The surface covered by this nanobody was a patch of strands and connecting loops, with a little helix, on the target, a peptidase S11 D-Ala-D-Ala carboxypeptidase A C-terminal domain-containing protein from Gammaproteobacteria. Nothing here was measured; every structure and every effect was predicted.

Target sequence: MASAKRNGMRLISVVMGTRSEEARAQESQKLLTYGFRYFETAKVFGAGDVLQANNRVWFGKEDSVDLVLAEDVFLTFPRGARAQLESNIHVDAILEAPLTQQQELGRLLVTYKGDVLADKKLVAAHPIAEAGFFSRLWDRLVQFVMSLL

Starting nanobody: QVQLQESGGGLVQAGGSLRLSCAASERTASNYDFGWFRQGPGKEREFAAAIHWNGLLKYYADSVKGRFTISRDNDKNTVYLQMNSLKPDDTAVYYCAARRRSRNGVYDSASSYDYWGQGTQVTVSS

Modelled complex:
Amino acid sequence: MASAKRNGMRLISVVMGTRSEEARAQESQKLLTYGFRYFETAKVFGAGDVLQANNRVWFGKEDSVDLVLAEDVFLTFPRGARAQLESNIHVDAILEAPLTQQQELGRLLVTYKGDVLADKKLVAAHPIAEAGFFSRLWDRLVQFVMSLL
Amino acid sequence: QVQLQESGGGLVQAGGSLRLSCAASERTASNYDFGWFRQGPGKEREFAAAIHWNGLLKYYADSVKGRFTISRDNDKNTVYLQMNSLKPDDTAVYYCAARRRSRNGVYDSASSYDYWGQGTQVTVSS
Repeated sequence: MASAKRNGMRLISVVMGTRSEEARAQESQKLLTYGFRYFETAKVFGAGDVLQANNRVWFGKEDSVDLVLAEDVFLTFPRGARAQLESNIHVDAILEAPLTQQQELGRLLVTYKGDVLADKKLVAAHPIAEAGFFSRLWDRLVQFVMSLL
Repeated sequence: QVQLQESGGGLVQAGGSLRLSCAASERTASNYDFGWFRQGPGKEREFAAAIHWNGLLKYYADSVKGRFTISRDNDKNTVYLQMNSLKPDDTAVYYCAARRRSRNGVYDSASSYDYWGQGTQVTVSS
């Protein structure tokens, strides 16, 4: 196993089944050279980045919440291919309190030519506690009225 | 300081296509979110599409989803709006907008954008 770092990207090569230690080293160098020439790694989102704001929350002490990434997102992809990356956000249709800090509320999916490069959960920017009894009754009434529209 | 110039507007028949361009004056593509807004006759300005500063996330109004595609070309400092299957209701002045990248995830509000182009007219005939 060999490792090299260039321009903030570290590559690791694993070569097996060669006839000698010199052949193993030579094939490892070829793999590393190829990787650095044709691929890049980038941090495309940071933990806490808001990807979708003002999502309606029912039955909570707050009426809305921003959805954020729980962790940094690093992508490795062919150099020059950034424009061919596709991403989608999927958020639960109805968000109901209580919402906890680590609760999955949606997902970020990033693909390249059909291959999944990242699949990360979206969480609430902050926890939201359940509202008091009368506020929850009001929300139920509002939901009922909106269901008739 | 960013200056934005839209182009590509015009008259097109319903069902047709247009591609709008928004040229930015500086190397802004890697540090700015971009949005397209439109204002029809007698209407308030409304959101159409936005693209994240890193180019990976794209946001669309429900009224244009599936028909419009936003994209960016960092080498040309240009943002595009490909508009397909155009309808008379798409008739509007289309504005390009930009803001410095933000942890604020509000992409569909005009108040979130600091820099605006002068607009380009799109007219869709029946």

Numbering runs sequentially along each chain, not by an antibody scheme. All swaps were in the binder, and each design was built on the best one so far, the parent sequence.

The first design changed Leu56 to Asp in CDR2, and Arg103 to Gln and Gly105 to Asp in CDR3. The starting nanobody could not be placed reliably on the target, so its residues had no assignable partners. Of the two, the parent sequence was the better predicted binder. The more acidic variant had no dependable placement either.

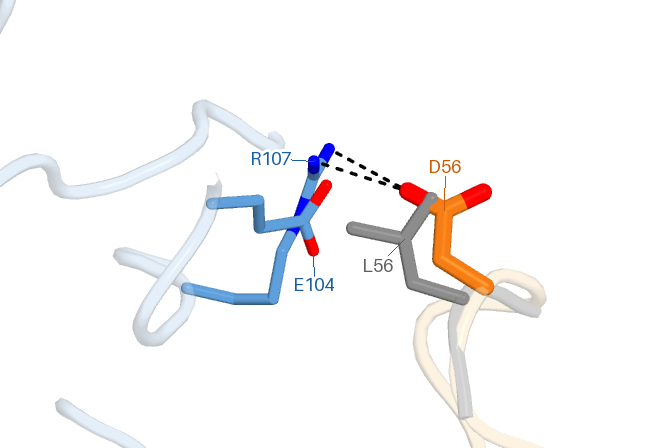
Leu56 to Asp near target Glu104 and Arg107, with the old binder laid onto the new pose, the old side chain gray, the new one orange and the target blue. Only one of the repeated predictions is pictured each time, with dashes for its possible hydrogen bonds; a bond that most other predictions lack is treated as absent in the text.

The next design took Tyr59 to Met in CDR2, with Arg103 to Tyr and Gly105 to Phe. Its affinity was estimated to be lower than that of the parent sequence. Adding aromatics to CDR3 in this combination yielded no clear interface.

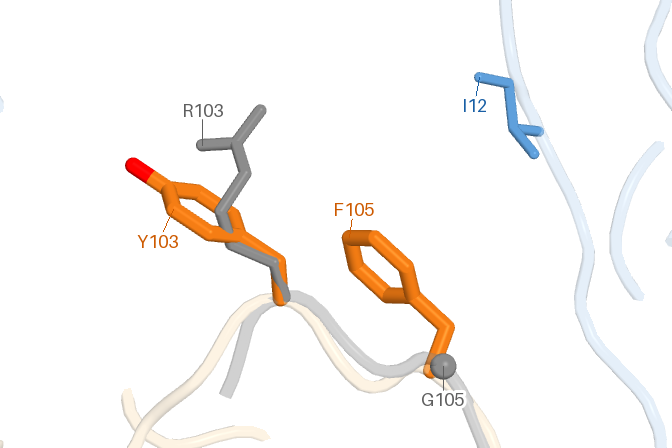
Arg103 to Tyr and Gly105 to Phe near target Ile12, with the old binder laid onto the new pose.

Then came Leu56 to Pro and Leu57 to Ile in CDR2, with Gly105 to Asp. These swaps were expected to leave the nanobody less able to bind. Proline restricts a backbone and removes its amide hydrogen, but without a settled pose that explanation remained a guess.

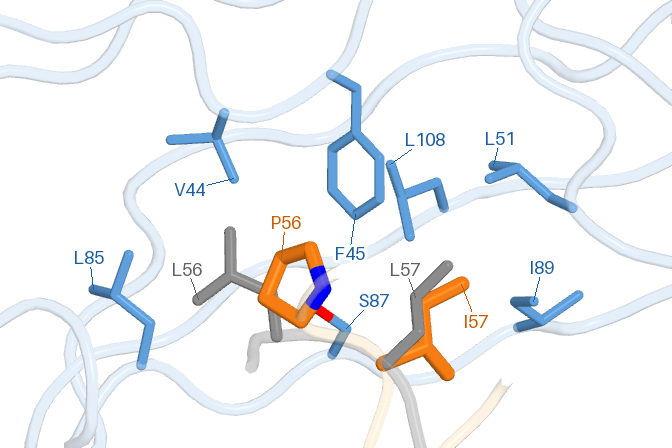
Leu56 to Pro and Leu57 to Ile among target Val44, Phe45, Leu51, Leu85 and Ile89.

Another design combined Leu56 to Ile, Arg103 to Ser and Gly105 to Ser. The prediction was a probable impairment of binding. No trustworthy contacts emerged to explain it.

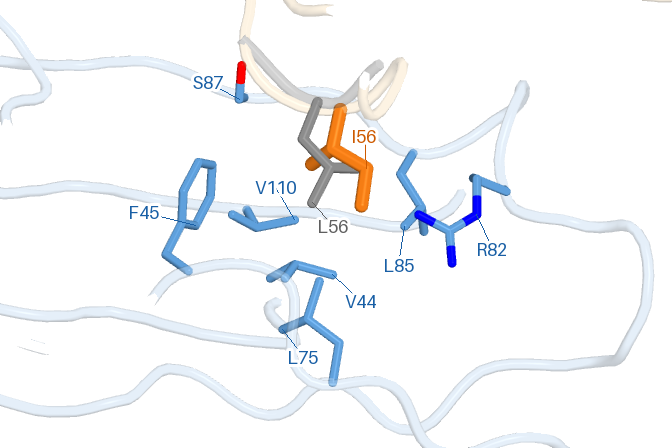
Leu56 to Ile beside target Val44, Phe45, Leu85 and Ser87.

Asn54 to Asp in CDR2 was tried with Arg103 to Leu and Val106 to Ala in CDR3. As modelled, this variant probably bound less strongly. Its position on the target was uncertain, and so was the cause.

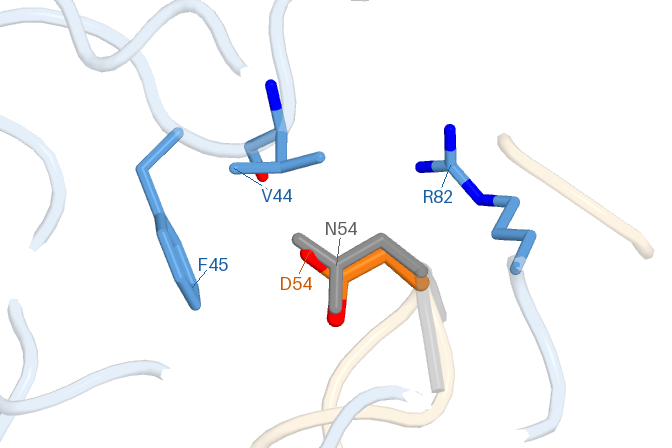
Asn54 to Asp near target Val44, Phe45 and Arg82.

The following design stayed within CDR3, changing Ser102 to Thr and Asn104 to Gly. Between it and the parent sequence, the better computed binder was the parent. Again there was no reliable interface to interpret.

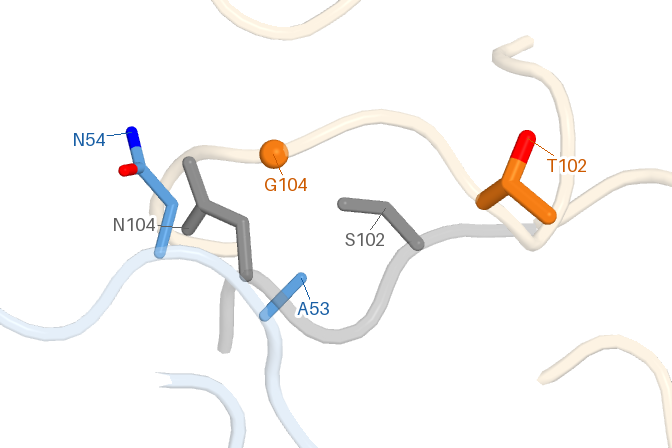
Ser102 to Thr and Asn104 to Gly near target Ala53 and Asn54, with the old binder laid onto the new pose.

Trp53 to Arg in CDR2 came with Leu56 to Ile and Gly105 to Ser. Estimated affinity fell below that of the parent sequence. The binding geometry stayed unresolved, and no single swap could be blamed.

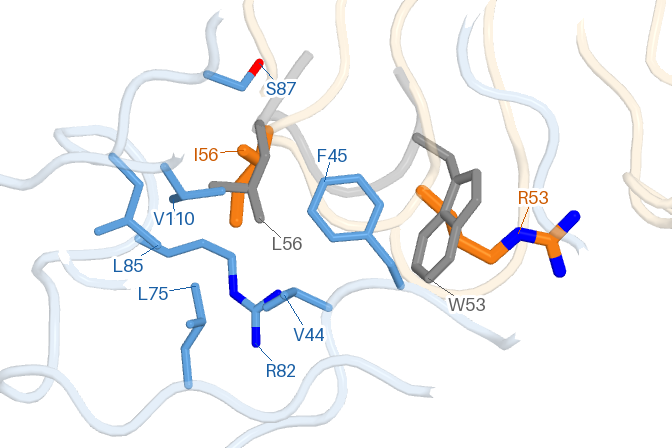
Trp53 to Arg and Leu56 to Ile with target Val44, Phe45, Arg82 and Leu85.

Next were Asn54 to Leu, Tyr59 to Trp and Val106 to Ile. Together they were predicted to leave the nanobody far better able to bind, and this design became the parent sequence. A credible pose now appeared. Binder Leu54 lay against target Val44, Arg82 and Leu85. Binder Trp59 rested on target Phe45 and Leu51 and hydrogen-bonded to the backbone of target Val50, a residue that binder Ile106 only grazed. The two CDR2 swaps plausibly anchored the loop on a largely hydrophobic patch, though neither was tested alone.

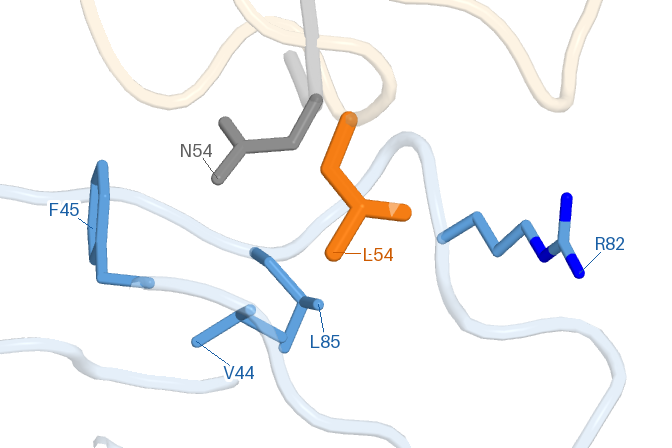
Asn54 to Leu among target Val44, Phe45, Arg82 and Leu85.

On that background came Leu56 to Tyr, Leu57 to Ile and Gly105 to Asp. Leu56 had nestled among target Val44, Phe45, Leu85 and Ser87, its backbone hydrogen-bonding to that serine. Leu57 had touched target Phe45, Leu51 and Ile89, and the Gly105 backbone had bonded to target Asp49. The variant was predicted to bind far less strongly, and the defined pose vanished. Tyrosine may have crowded a site suited to leucine, or the new aspartate may have been repelled by target Asp49.

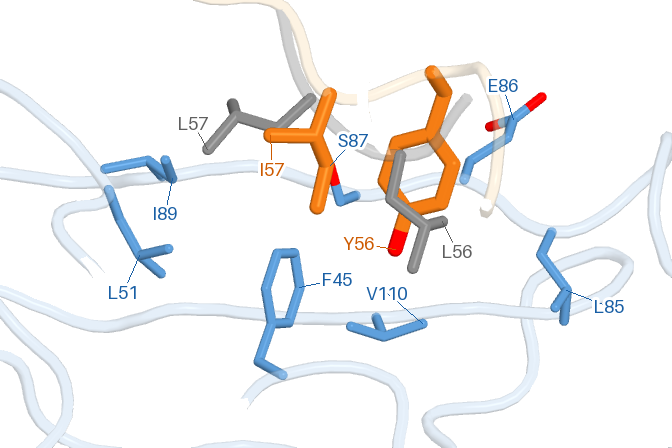
Leu56 to Tyr and Leu57 to Ile near target Phe45, Leu51, Ser87 and Ile89, with the variant laid onto the earlier pose.

Another design changed Leu54 to Thr, Leu56 to Trp and Ser102 to Lys. Both leucines had contacted target Val44 and Leu85, while Ser102 had brushed target Lys43. The computed verdict was a probable large impairment, with no convincing pose left. Lost hydrophobic surface at 54, excess bulk at 56 and a lysine placed near another lysine were all possible causes.

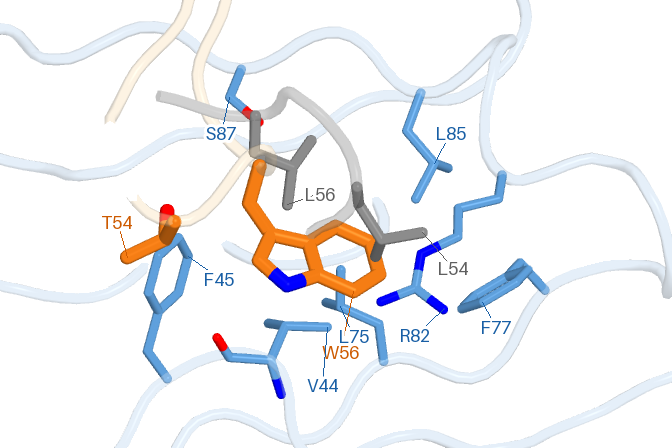
Leu54 to Thr and Leu56 to Trp among target Val44, Phe45, Arg82 and Leu85.

Leu54 to Ser was then paired with Arg103 to Ser. The leucine had leaned on target Val44, Arg82 and Leu85, whereas the arginine had no consistent partner. By prediction, this design probably bound much less strongly, and it could no longer be placed with confidence. Position 54 was the likelier cause, since a small polar serine cannot supply leucine's nonpolar contact.

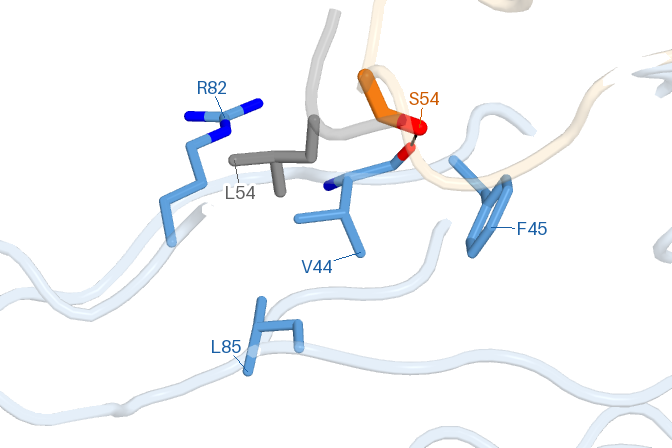
Leu54 to Ser beside target Val44, Phe45, Arg82 and Leu85.

The next design combined Arg103 to Ser, Asn104 to Gly and Ile106 to Val. Arg103 had made no lasting contact, Asn104 had sat against target Gly46, and Ile106 had skimmed target Val50. Of the two sequences, the variant was the better predicted binder, and it became the parent sequence. Ser103 still lacked a steady partner and Gly104 lightly touched target Asp49, but Val106 now packed against target Val50, and binder Tyr107 gained contact with target Gln52. Smaller side chains and a flexible glycine may have let CDR3 settle closer. The result also pointed further toward Leu54 as the costly loss in the preceding design.

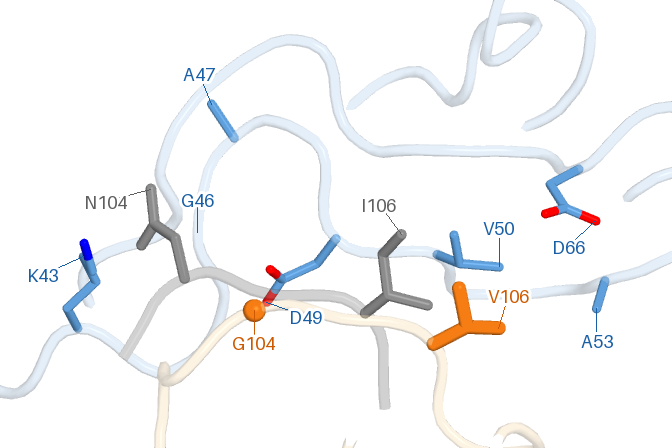
Asn104 to Gly and Ile106 to Val near target Gly46, Ala47, Asp49 and Val50.

Trp59 to Leu and Tyr107 to Ser followed. In the current parent sequence, Trp59 had hydrogen-bonded to the backbone of target Leu51. Tyr107, in CDR3, had covered target Val50, Gln52 and Ala53 and bonded to that alanine's backbone. The pair was expected to leave the nanobody far less able to bind, and no firm pose survived. Each swap removed a ring that presented a hydrogen-bonding group to the target backbone, so either could have been responsible.

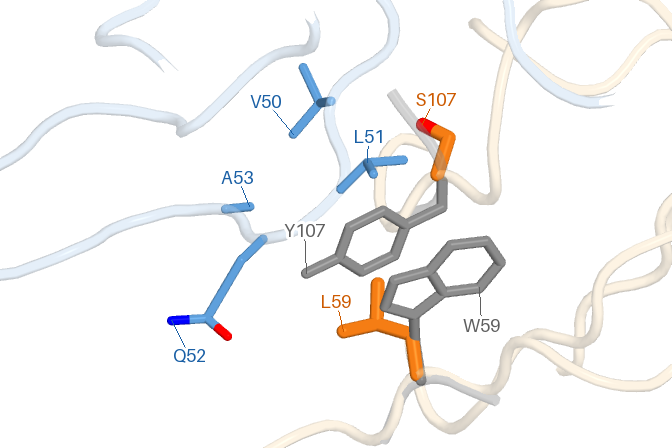
Trp59 to Leu and Tyr107 to Ser near target Val50, Leu51, Gln52 and Ala53, with the variant laid onto the earlier pose.

Within CDR3, Arg101 to Lys was tried with Gly105 to Phe. Arg101 had lain close to the like charge of target Arg82, and Gly105 had only just reached target Val50. The prediction was a probable improvement, and both swaps were carried forward. Lys101 made no persistent contact, while Phe105 used its backbone to hydrogen-bond to target Asp49 and the backbone of target Val50. Elsewhere, binder Trp53 gained a bond to the target Val44 backbone, and binder Trp59 packed against target Leu51. Binder Ser103 bonded to target Lys43 as binder Ser102 lost its bond to that residue's backbone. Relieved repulsion, a reseated loop or both could explain the gain. The phenyl ring had no evident partner, and the same swap had appeared in an earlier losing design.

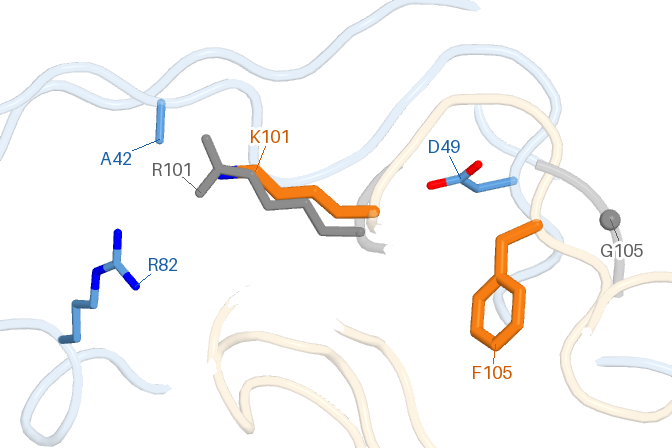
Arg101 to Lys and Gly105 to Phe with target Ala42, Asp49 and Arg82.

Then came Trp53 to Arg, Trp59 to Tyr and Phe105 to Ser. Trp53 had lain on target Ala42 and Val44, and Trp59 on target Leu51, each hydrogen-bonding to the target backbone. The Phe105 main chain had held target Asp49 and Val50. This variant was computed to bind far less strongly, and its placement became unreliable. Arginine may have been unwelcome near target Lys43 and Arg82, and tyrosine may not have matched the indole's geometry, but the effects could not be separated.

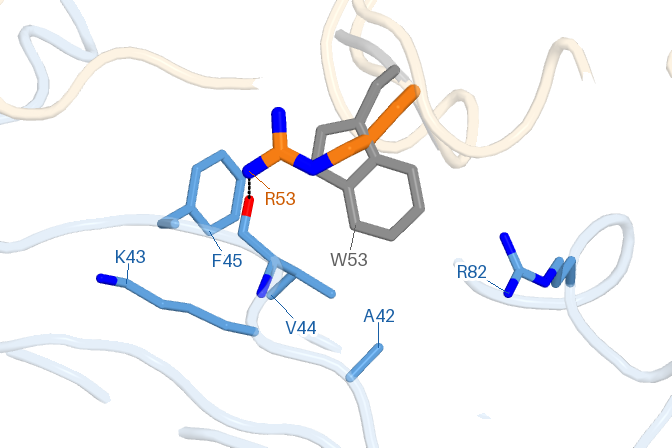
Trp53 to Arg among target Ala42, Lys43, Val44, Phe45 and Arg82.

Trp59 to Leu was also paired with Ser102 to Tyr. Trp59 had both packed against and bonded to target Leu51, while Ser102 had made glancing contact with target Asp49. Of the two, the parent sequence was by far the better predicted binder. The variant had no settled pose. Leucine cannot donate the indole's hydrogen bond, which fitted the other losses involving Trp59, although the bulk of binder Tyr102 may also have disturbed CDR3.

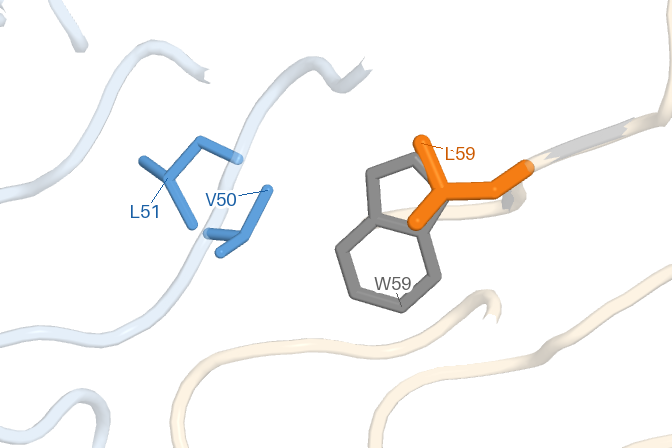
Trp59 to Leu near target Val50 and Leu51, with the variant laid onto the earlier pose.

The best design overall was therefore the one that introduced Lys101 and Phe105. It also carried Leu54, Trp59, Ser103 and Gly104, with position 106 back at its original valine. It was predicted to bind far better than the starting nanobody, through a confidently modelled interface.

Final sequence: QVQLQESGGGLVQAGGSLRLSCAASERTASNYDFGWFRQGPGKEREFAAAIHWLGLLKWYADSVKGRFTISRDNDKNTVYLQMNSLKPDDTAVYYCAARRKSSGFVYDSASSYDYWGQGTQVTVSS

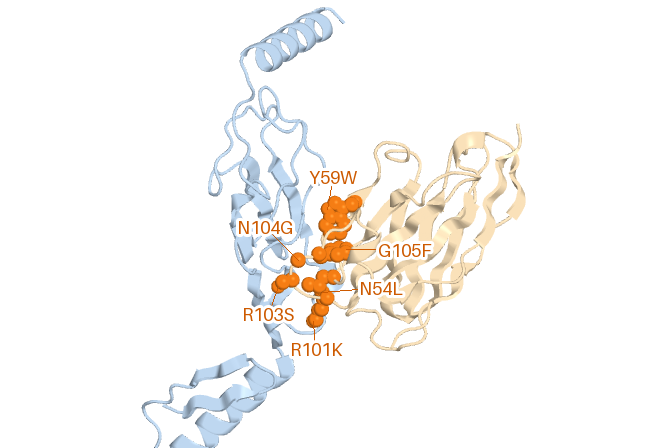
The whole final complex, with the target pale blue, the binder pale orange and the side chains that differ from the start as orange spheres.

On this target, the predictions favored a hydrophobic CDR2, with leucines at binder positions 54, 56 and 57 covering the patch around target Val44, Phe45, Leu85 and Ile89. Flanking them, they favored rings that both pack and hydrogen-bond to exposed backbone: binder His52 and Trp53 at target Val44, binder Trp59 at target Leu51, and binder Tyr107 at target Ala53. In CDR3 they favored small residues at 103 and 104, a main chain at 104 and 105 able to bond along target Ala47, Asp49 and Val50, and valine at 106, with binder Asp108 bonding to target Asn54.

The things to avoid, inferred from combined swaps, were polar residues at binder position 54, replacements for Leu56, especially bulky aromatics, and the loss of Trp53, Trp59 or Tyr107. The predictions also leaned against placing like charges close to target Lys43, Asp49 or Arg82.